User: The target is a Fibrobacter redox-active protein (C_GCAxxG_C_C), or possibly one domain of it: MSEKISEIAKVYHKEHGNCAVSVTYGYWRAQGKSEEEALALAMEVKQFSGGRAPDGTCGALHAAKLLAPQDAAKLVEIFQQGAKGCTRCQEIRPNAVIPCNRCVELAGEALDSLKK

The starting design is a 64-residue minibinder: SADRQVEILKELMRDMGVDPNDPRFRRLLALYRNIVENNPNMSSEDLRALHEIFRAMIDRMEAQ

Predicted starting complex, target first:
């Protein structure tokens, strides 16, 4: 009965916000960590939402790359496919490419797809 | 090993003038350890990228 990272992160984001925290929380919960443990680890990435990640990278995408560094290039590729080629908040938000919650879901889906 | 990688991050912190034993960084070090444990086959390039991210997190915390 494993849950998908994308679903946990999407629900968390809807209730609490913060794209980077949401993806990271979903990741650790899907790994079997308790709510308390997953949240404690996820709060460390709070600073990367709102365009504050390096180069203005989407906070959800940035969190995914942090969590699975060896898959970073593939994660970017998958995210770009769902975001019309975009990776940065300044590309996505002003142009309404996709909503922030969908960015969270998409980053979670990318992580889910790379599980073996 | 995760122990070795954690020590490498601590050395980076010392090079930045940051005390790795400062309680403010306890959860950040735990996050790093858990990521390394989940990604045992990272290349040197992957590790450098990860360290860049953690350097930025540490810089942000020090600026506060």
């Amino acid at each position: 009965m494993s849950e998908k990272i994308s679903e946990i992160a999407k629900v968390y984001h809807k209730e609490h916000g913060n794209c980077a925290v949401s993806v990271t929380y979903g990741y650790w919960r899907a790994q079997g960590k308790s709510e308390e443990e997953a949240l404690a680890l996820a709060m460390e990435v709070k600073q990367f939402s709102g365009g504050r990640a390096p180069d203005g990278t989407c906070g959800a995408l940035h969190a995914a790359k942090l969590l699975a560094p060896q898959d970073a290039a593939k994660l970017v590729e998958i995210f770009q496919q769902g975001a019309k080629g975009c990776t940065r908040c300044q590309e996505i938000r002003p142009n309404a490419v996709i909503p922030c919650n969908r960015c969270v879901e998409l980053a979670g889906e990318a992580l889910d797809s790379l599980k073996k | 090993s995760a122990d070795r990688q954690v020590e490498i991050l601590k050395e980076l912190m010392r090079d930045m003038g940051v005390d790795p034993n400062d309680p403010r960084f306890r959860r950040l070090l735990a996050l790093y350890r858990n990521i390394v444990e989940n990604n045992p086959n990272m290349s040197s390039e992957d590790l450098r990228a990860l360290h860049e991210i953690f350097r930025a997190m540490i810089d942000r915390m020090e600026a506060q």

Where does it sit?

Reply: Its second and third helices and their connecting loop cover a hydrophobic patch formed by target Trp28, Leu41, Phe48, Leu66 and Pro69. Polar target residues at the site include Tyr27, Gln31, Lys33, Glu44, Gln47 and Gln70. All structures and binding effects here are computed, not measured. Each trial edits the best binder so far, called the template.

User: The first trial puts aspartate in place of Glu52, leucine in place of Ile53 and valine in place of Met57. Binder Glu52 has no steady contact, Ile53 touches target Phe48, His62 and Leu66, and binder Met57 touches target Glu44 and Phe48. Is this variant predicted to bind more strongly?

Reply: No, it is predicted to bind more weakly, with no reliable placement. Reshaping both side chains beside target Phe48 may loosen the fit, but the edits cannot be separated.

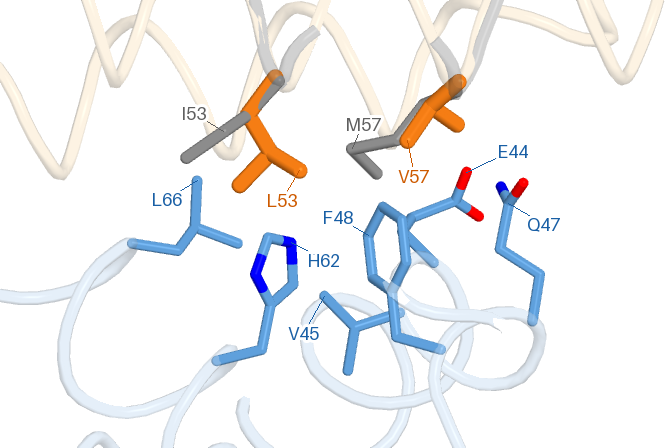
Valine in place of Met57 and leucine in place of Ile53, overlaid on the template's pose near target Glu44, Phe48 and Leu66, with old side chains gray, new ones orange and target residues blue. Throughout, dashed lines are the polar contacts of just the one model drawn; the text goes by what most predictions agree on, which may be fewer bonds.

User: Binder Ala30 grazes target Leu41. Should glycine in place of Ala30 be avoided?

Reply: Yes, predicted binding drops, and the pose becomes uncertain. Glycine removes a methyl group and adds flexibility, which may destabilize the second helix.

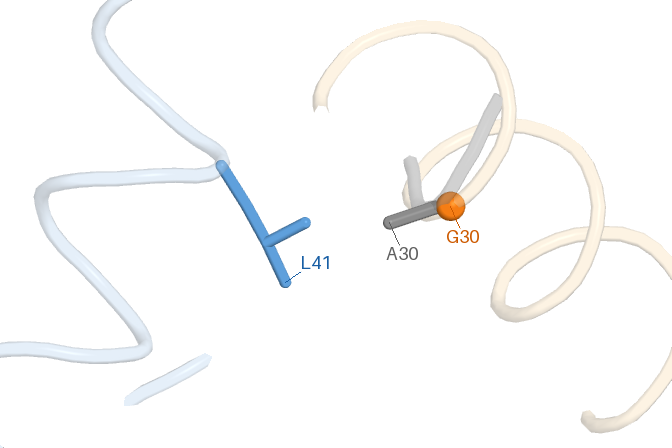
Glycine in place of Ala30, overlaid on the template's pose beside target Leu41.

User: Binder Met61 only brushes target Glu44. Is binding preserved, improved or reduced with valine in place of Met61?

Reply: Reduced, in the prediction, and no clear pose emerges. Short, branched valine suits helices less well and offers a carboxylate nothing, though so faint an original contact explains little.

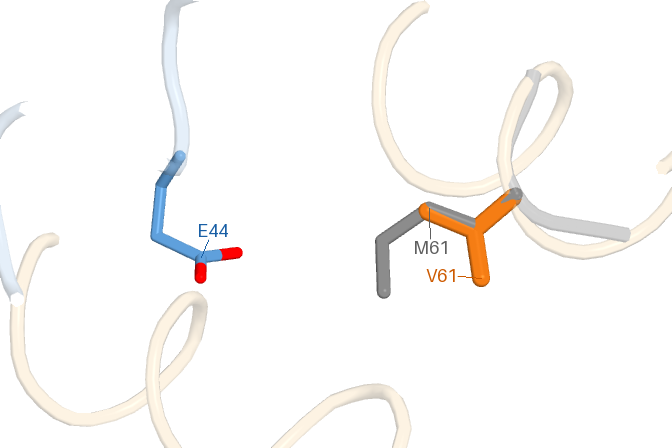
Valine in place of Met61, overlaid on the template's pose beside target Glu44.

User: Binder Asp46, in the third helix, rests against target Gln70. Would glutamine in place of Asp46 improve the design?

Reply: Yes, a large predicted improvement, and this becomes the template. Glutamine keeps that contact and hydrogen-bonds to the backbone of target Pro69 and Gln70. Binder Asn39 gains contacts with target Ala68 and Gln70, including a bond to the latter's backbone, while binder Asn38 loses contact with target Trp28. The longer amide probably helps by donating hydrogen bonds, which aspartate cannot do.

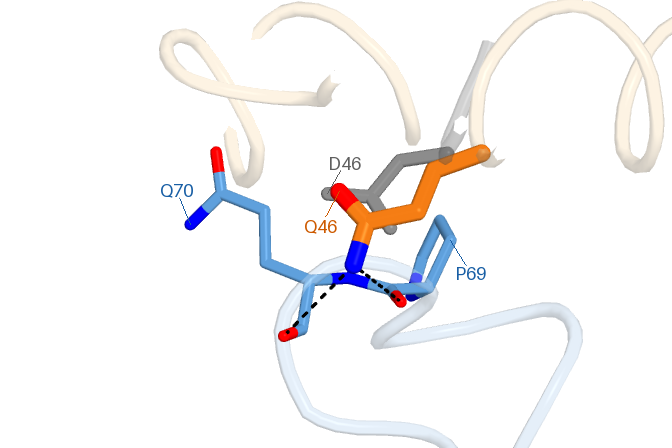
Glutamine in place of Asp46, with target Pro69 and Gln70.

User: Binder Asn34 touches target Trp28 and hydrogen-bonds to Lys33, binder Asn38 bonds to target Tyr27 and Gln31, and binder Ala56 has no steady partner. Is stronger binding predicted with arginine in place of both asparagines and glutamate in place of Ala56?

Reply: No, predicted binding is far weaker, without a dependable pose. Long, charged arginines may disrupt the close amide bonds, and one could repel target Lys33, but no edit is isolated.

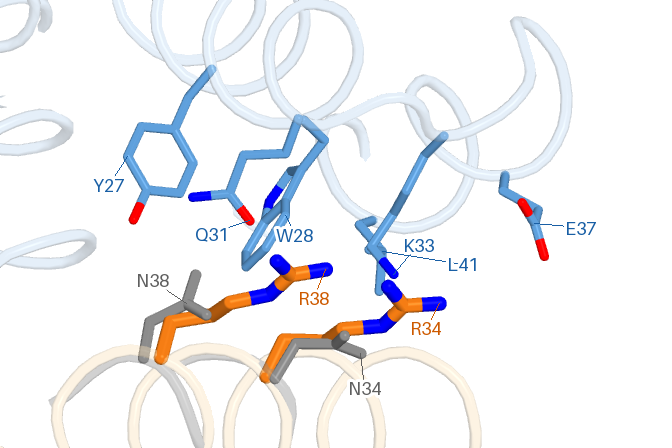
Arginine in place of Asn34 and Asn38, overlaid on the template's pose near target Tyr27, Trp28, Gln31 and Lys33.

User: Consider tyrosine in place of Asn34, isoleucine in place of Asn38 and histidine in place of Ile53. That changes the same hydrogen-bonding pair, plus the contact with target Phe48, His62 and Leu66. Should this combination be avoided?

Reply: Yes, modelled binding drops sharply, and the binder's position is unresolved. Losing both amides is a plausible cause, though histidine may contribute.

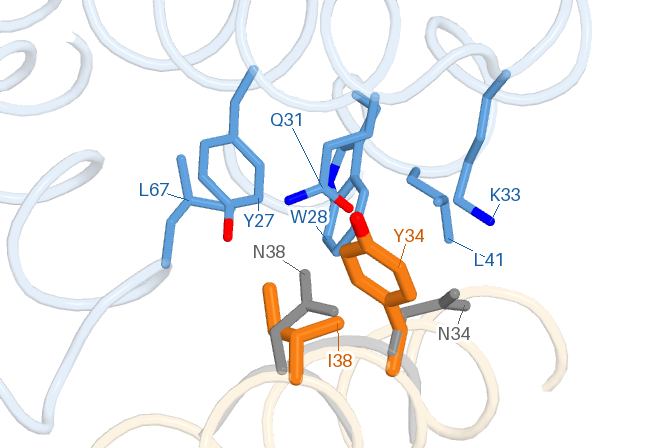
Isoleucine in place of Asn38 and tyrosine in place of Asn34, overlaid on the template's pose near target Tyr27, Trp28, Gln31 and Lys33.

User: With lysine in place of Met61, which skims target Glu44, is binding preserved, improved or reduced?

Reply: Improved, by prediction, and the edit joins the template. Lysine forms a salt bridge with target Glu44. It likely supplies the complementary charge that methionine and valine both lack.

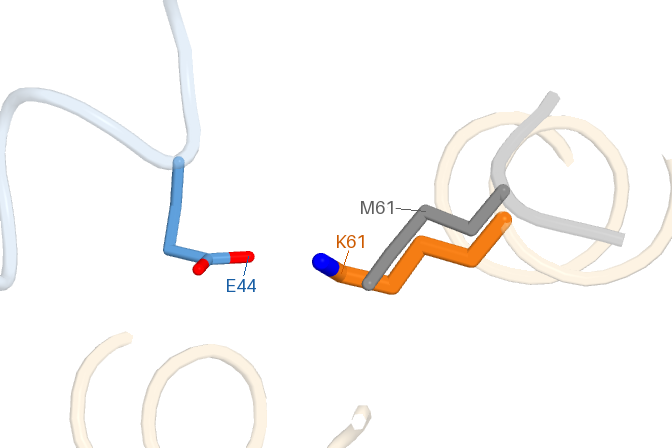
Lysine in place of Met61, with target Glu44.

User: Binder Leu31 nestles against target Trp28 and Leu41. Would arginine in place of Leu31 improve on the template?

Reply: No, a large predicted setback, with no trustworthy pose. It probably forces a charge into a hydrophobic contact.

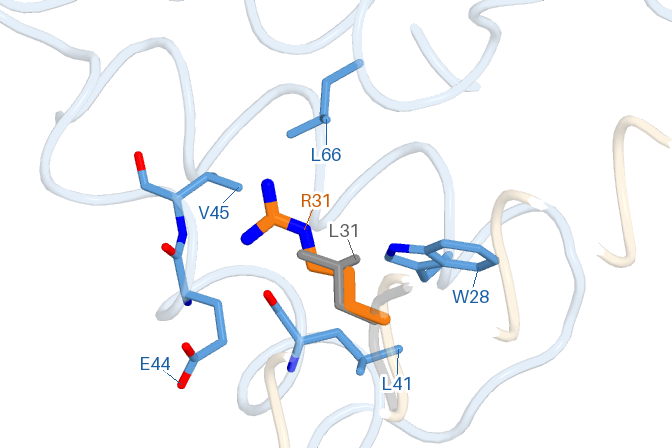
Arginine in place of Leu31, overlaid on the template's pose near target Trp28 and Leu41.

User: Take isoleucine in place of Asn38, tyrosine in place of Leu50 and arginine in place of Lys61. The old residues respectively bond to target Tyr27 and Gln31, graze Leu66, and pair with Glu44. Is this variant predicted to bind more strongly?

Reply: No, it is expected to bind far more weakly. Tyrosine lies against target Leu66 and Pro69 and bonds to the Leu66 backbone. Arginine keeps the salt bridge and adds a bond to target Glu44's backbone, and binder Ile35 reaches target Trp28. However, binder Ile38 merely touches target Gln31, and binder Asn39 loses its contacts with target Ala68 and Pro69 and its bond to Gln70. Those losses may outweigh the gains.

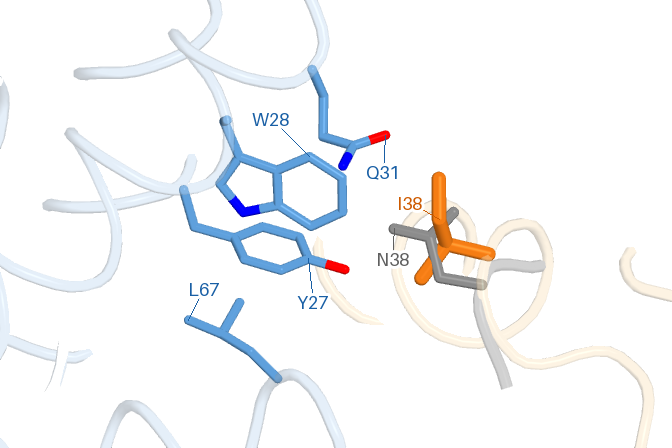
Isoleucine in place of Asn38, with target Tyr27, Trp28 and Gln31.

User: Should tyrosine in place of Lys61, the salt-bridge partner of target Glu44, be avoided?

Reply: Yes, computed binding drops. Tyrosine hydrogen-bonds to target Glu44, but a neutral hydroxyl seems a poor substitute for the charge.

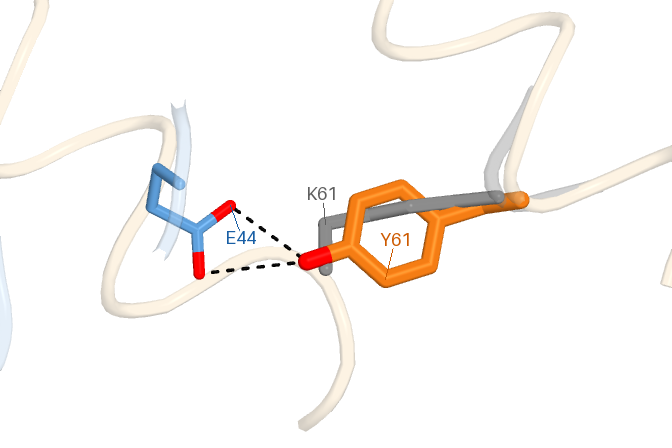
Tyrosine in place of Lys61, with target Glu44.

User: Now take arginine in place of Asn34, serine in place of Asn38 and methionine in place of Lys61. The old residues make polar links to target Lys33, Tyr27, Gln31 and Glu44. Is binding preserved, improved or reduced?

Reply: Greatly reduced, in the prediction, with no settled arrangement. Methionine cannot form the salt bridge, and replacing the asparagines probably compounds that loss.

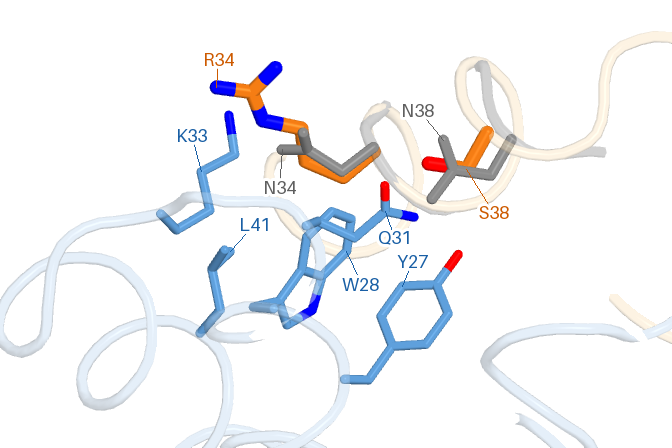
Arginine in place of Asn34 and serine in place of Asn38, with target Tyr27, Trp28, Gln31 and Lys33.

User: Binder Met42, in the loop, touches target Pro69 and Gln70, and its backbone bonds to the latter. Would leucine in place of Met42 improve on the template?

Reply: No, it is predicted to be a lateral change, so methionine stays. Leucine keeps both packing contacts without the hydrogen bond, suggesting that either hydrophobic side chain serves.

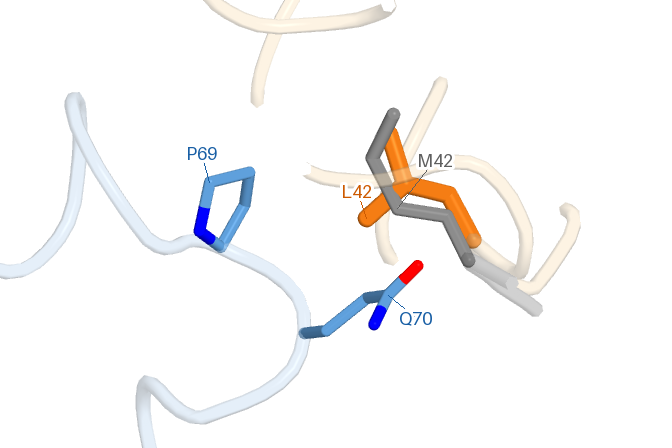
Leucine in place of Met42, with target Pro69 and Gln70.

User: Is stronger binding predicted with threonine in place of Ile53, which meets target Phe48, His62 and Leu66?

Reply: No, predicted binding is comparable, and the template stands. Threonine retains target Phe48 and Leu66 but loses His62. It branches like isoleucine, which may preserve enough of the fit.

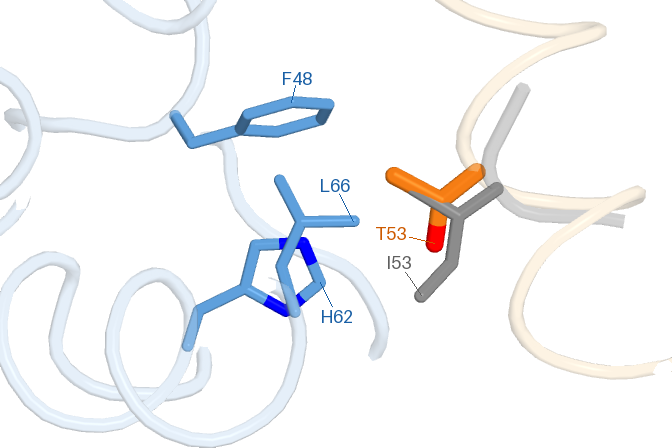
Threonine in place of Ile53, with target Phe48, His62 and Leu66.

User: Binder Arg27 touches target Ala40 and Glu44, binder Ile35 touches target Leu66 and Pro69, and binder Arg60 touches target Gln47 near target Arg52. Should we avoid combining glycine in place of Arg27, phenylalanine in place of Ile35 and serine in place of Arg60?

Reply: Yes, predicted binding falls steeply, and the binder cannot be placed with confidence. Phenylalanine may crowd the patch and glycine may weaken the helix, but their shares are unknown.

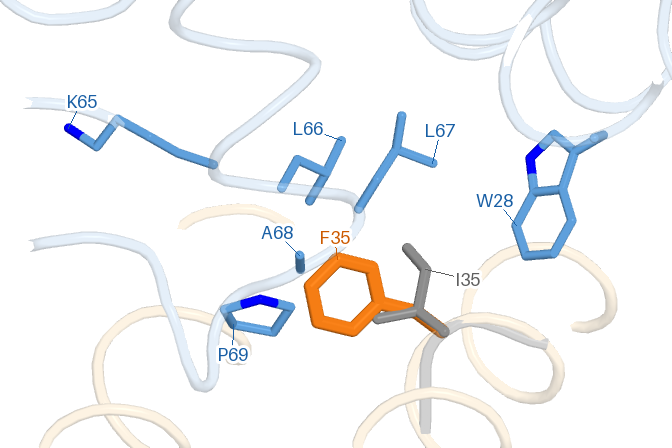
Phenylalanine in place of Ile35, overlaid on the template's pose near target Trp28, Leu66 and Pro69.

User: With proline in place of Asn34, the partner of target Trp28 and Lys33, is binding preserved, improved or reduced?

Reply: The prediction is much reduced binding and an uncertain pose. Proline removes the side-chain amide and probably distorts the second helix.

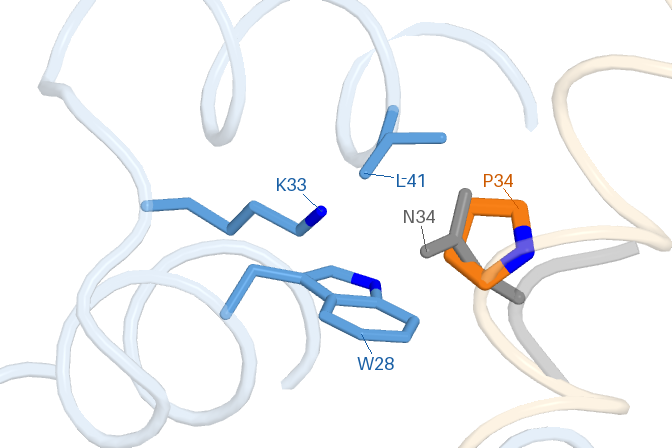
Proline in place of Asn34, with target Trp28, Lys33 and Leu41.

User: In the loop, binder Asn39 bonds to the backbone of target Leu67 and Gln70 and lies along target Ala68, Pro69 and Gln70. Would methionine in place of Asn39 improve the design?

Reply: No, a major predicted setback, with no convincing pose. Methionine cannot reproduce the amide's hydrogen bonds, which likely fasten the two loops together.

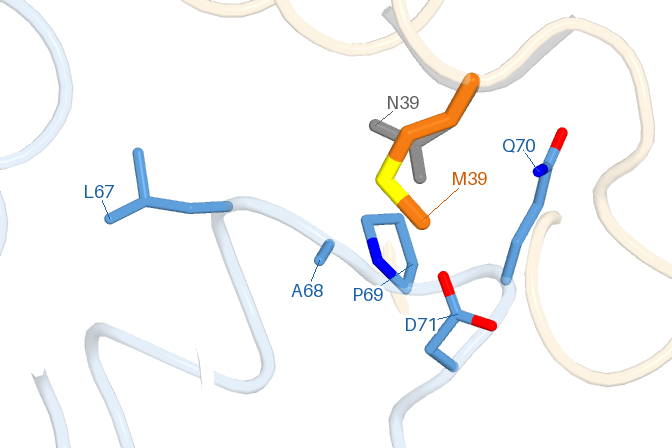
Methionine in place of Asn39, overlaid on the template's pose near target Leu67, Ala68, Pro69 and Gln70.

User: Consider leucine in place of Ala30, isoleucine in place of Met57 and threonine in place of Arg60. The old residues respectively graze target Leu41, touch target Glu44 and Phe48, and meet target Gln47 near Arg52. Is this variant predicted to bind more strongly?

Reply: Yes, predicted binding is stronger, and it becomes the template. Leucine sits against target Leu41, isoleucine keeps target Phe48 but leaves Glu44, and binder Leu28 gains contact with that glutamate. Threonine touches and hydrogen-bonds to target Gln47. Fuller packing, the new bond and less repulsion from target Arg52 could all help, but none can be credited alone.

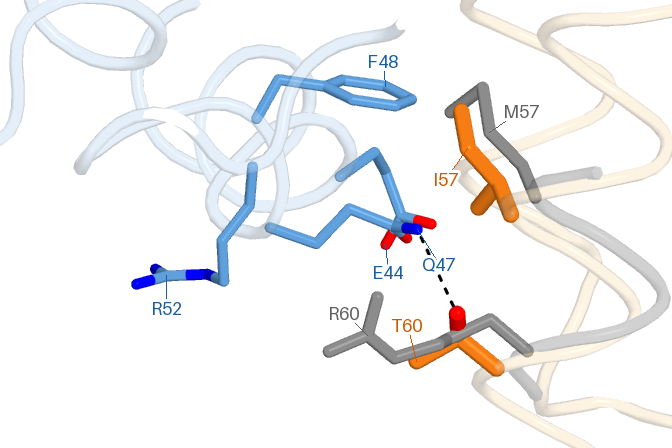
Isoleucine in place of Met57 and threonine in place of Arg60, with target Glu44, Gln47, Phe48 and Arg52.

User: Which design is best overall?

Reply: That one, carrying Leu30, Gln46, Ile57, Thr60 and Lys61. Its interface is confidently modelled, and it is predicted to bind far better than the start: SADRQVEILKELMRDMGVDPNDPRFRRLLLLYRNIVENNPNMSSEQLRALHEIFRAIIDTKEAQ

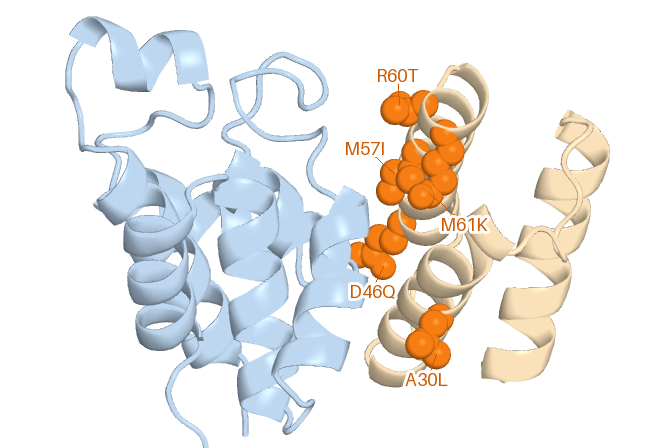
The whole final complex, with the target pale blue, the binder pale orange and side chains that differ from the start as orange spheres.

User: What does this target want from a binder?

Reply: The predictions favor amides at binder positions 39 and 46 to bond with the target backbone from Leu67 to Gln70, leucine at 31 against target Trp28 and Leu41, and lysine at 61 opposite target Glu44. They also favor keeping binder Asn34, Ile35 and Asn38, although that evidence comes mostly from combined edits. Binder Leu30, Ile57 and Thr60 are favored as a set, while position 42 tolerates leucine and 53 tolerates threonine.

They argue against glycine or proline in the second helix, a charge at position 31, and trading the asparagines' hydrogen bonds for bulk.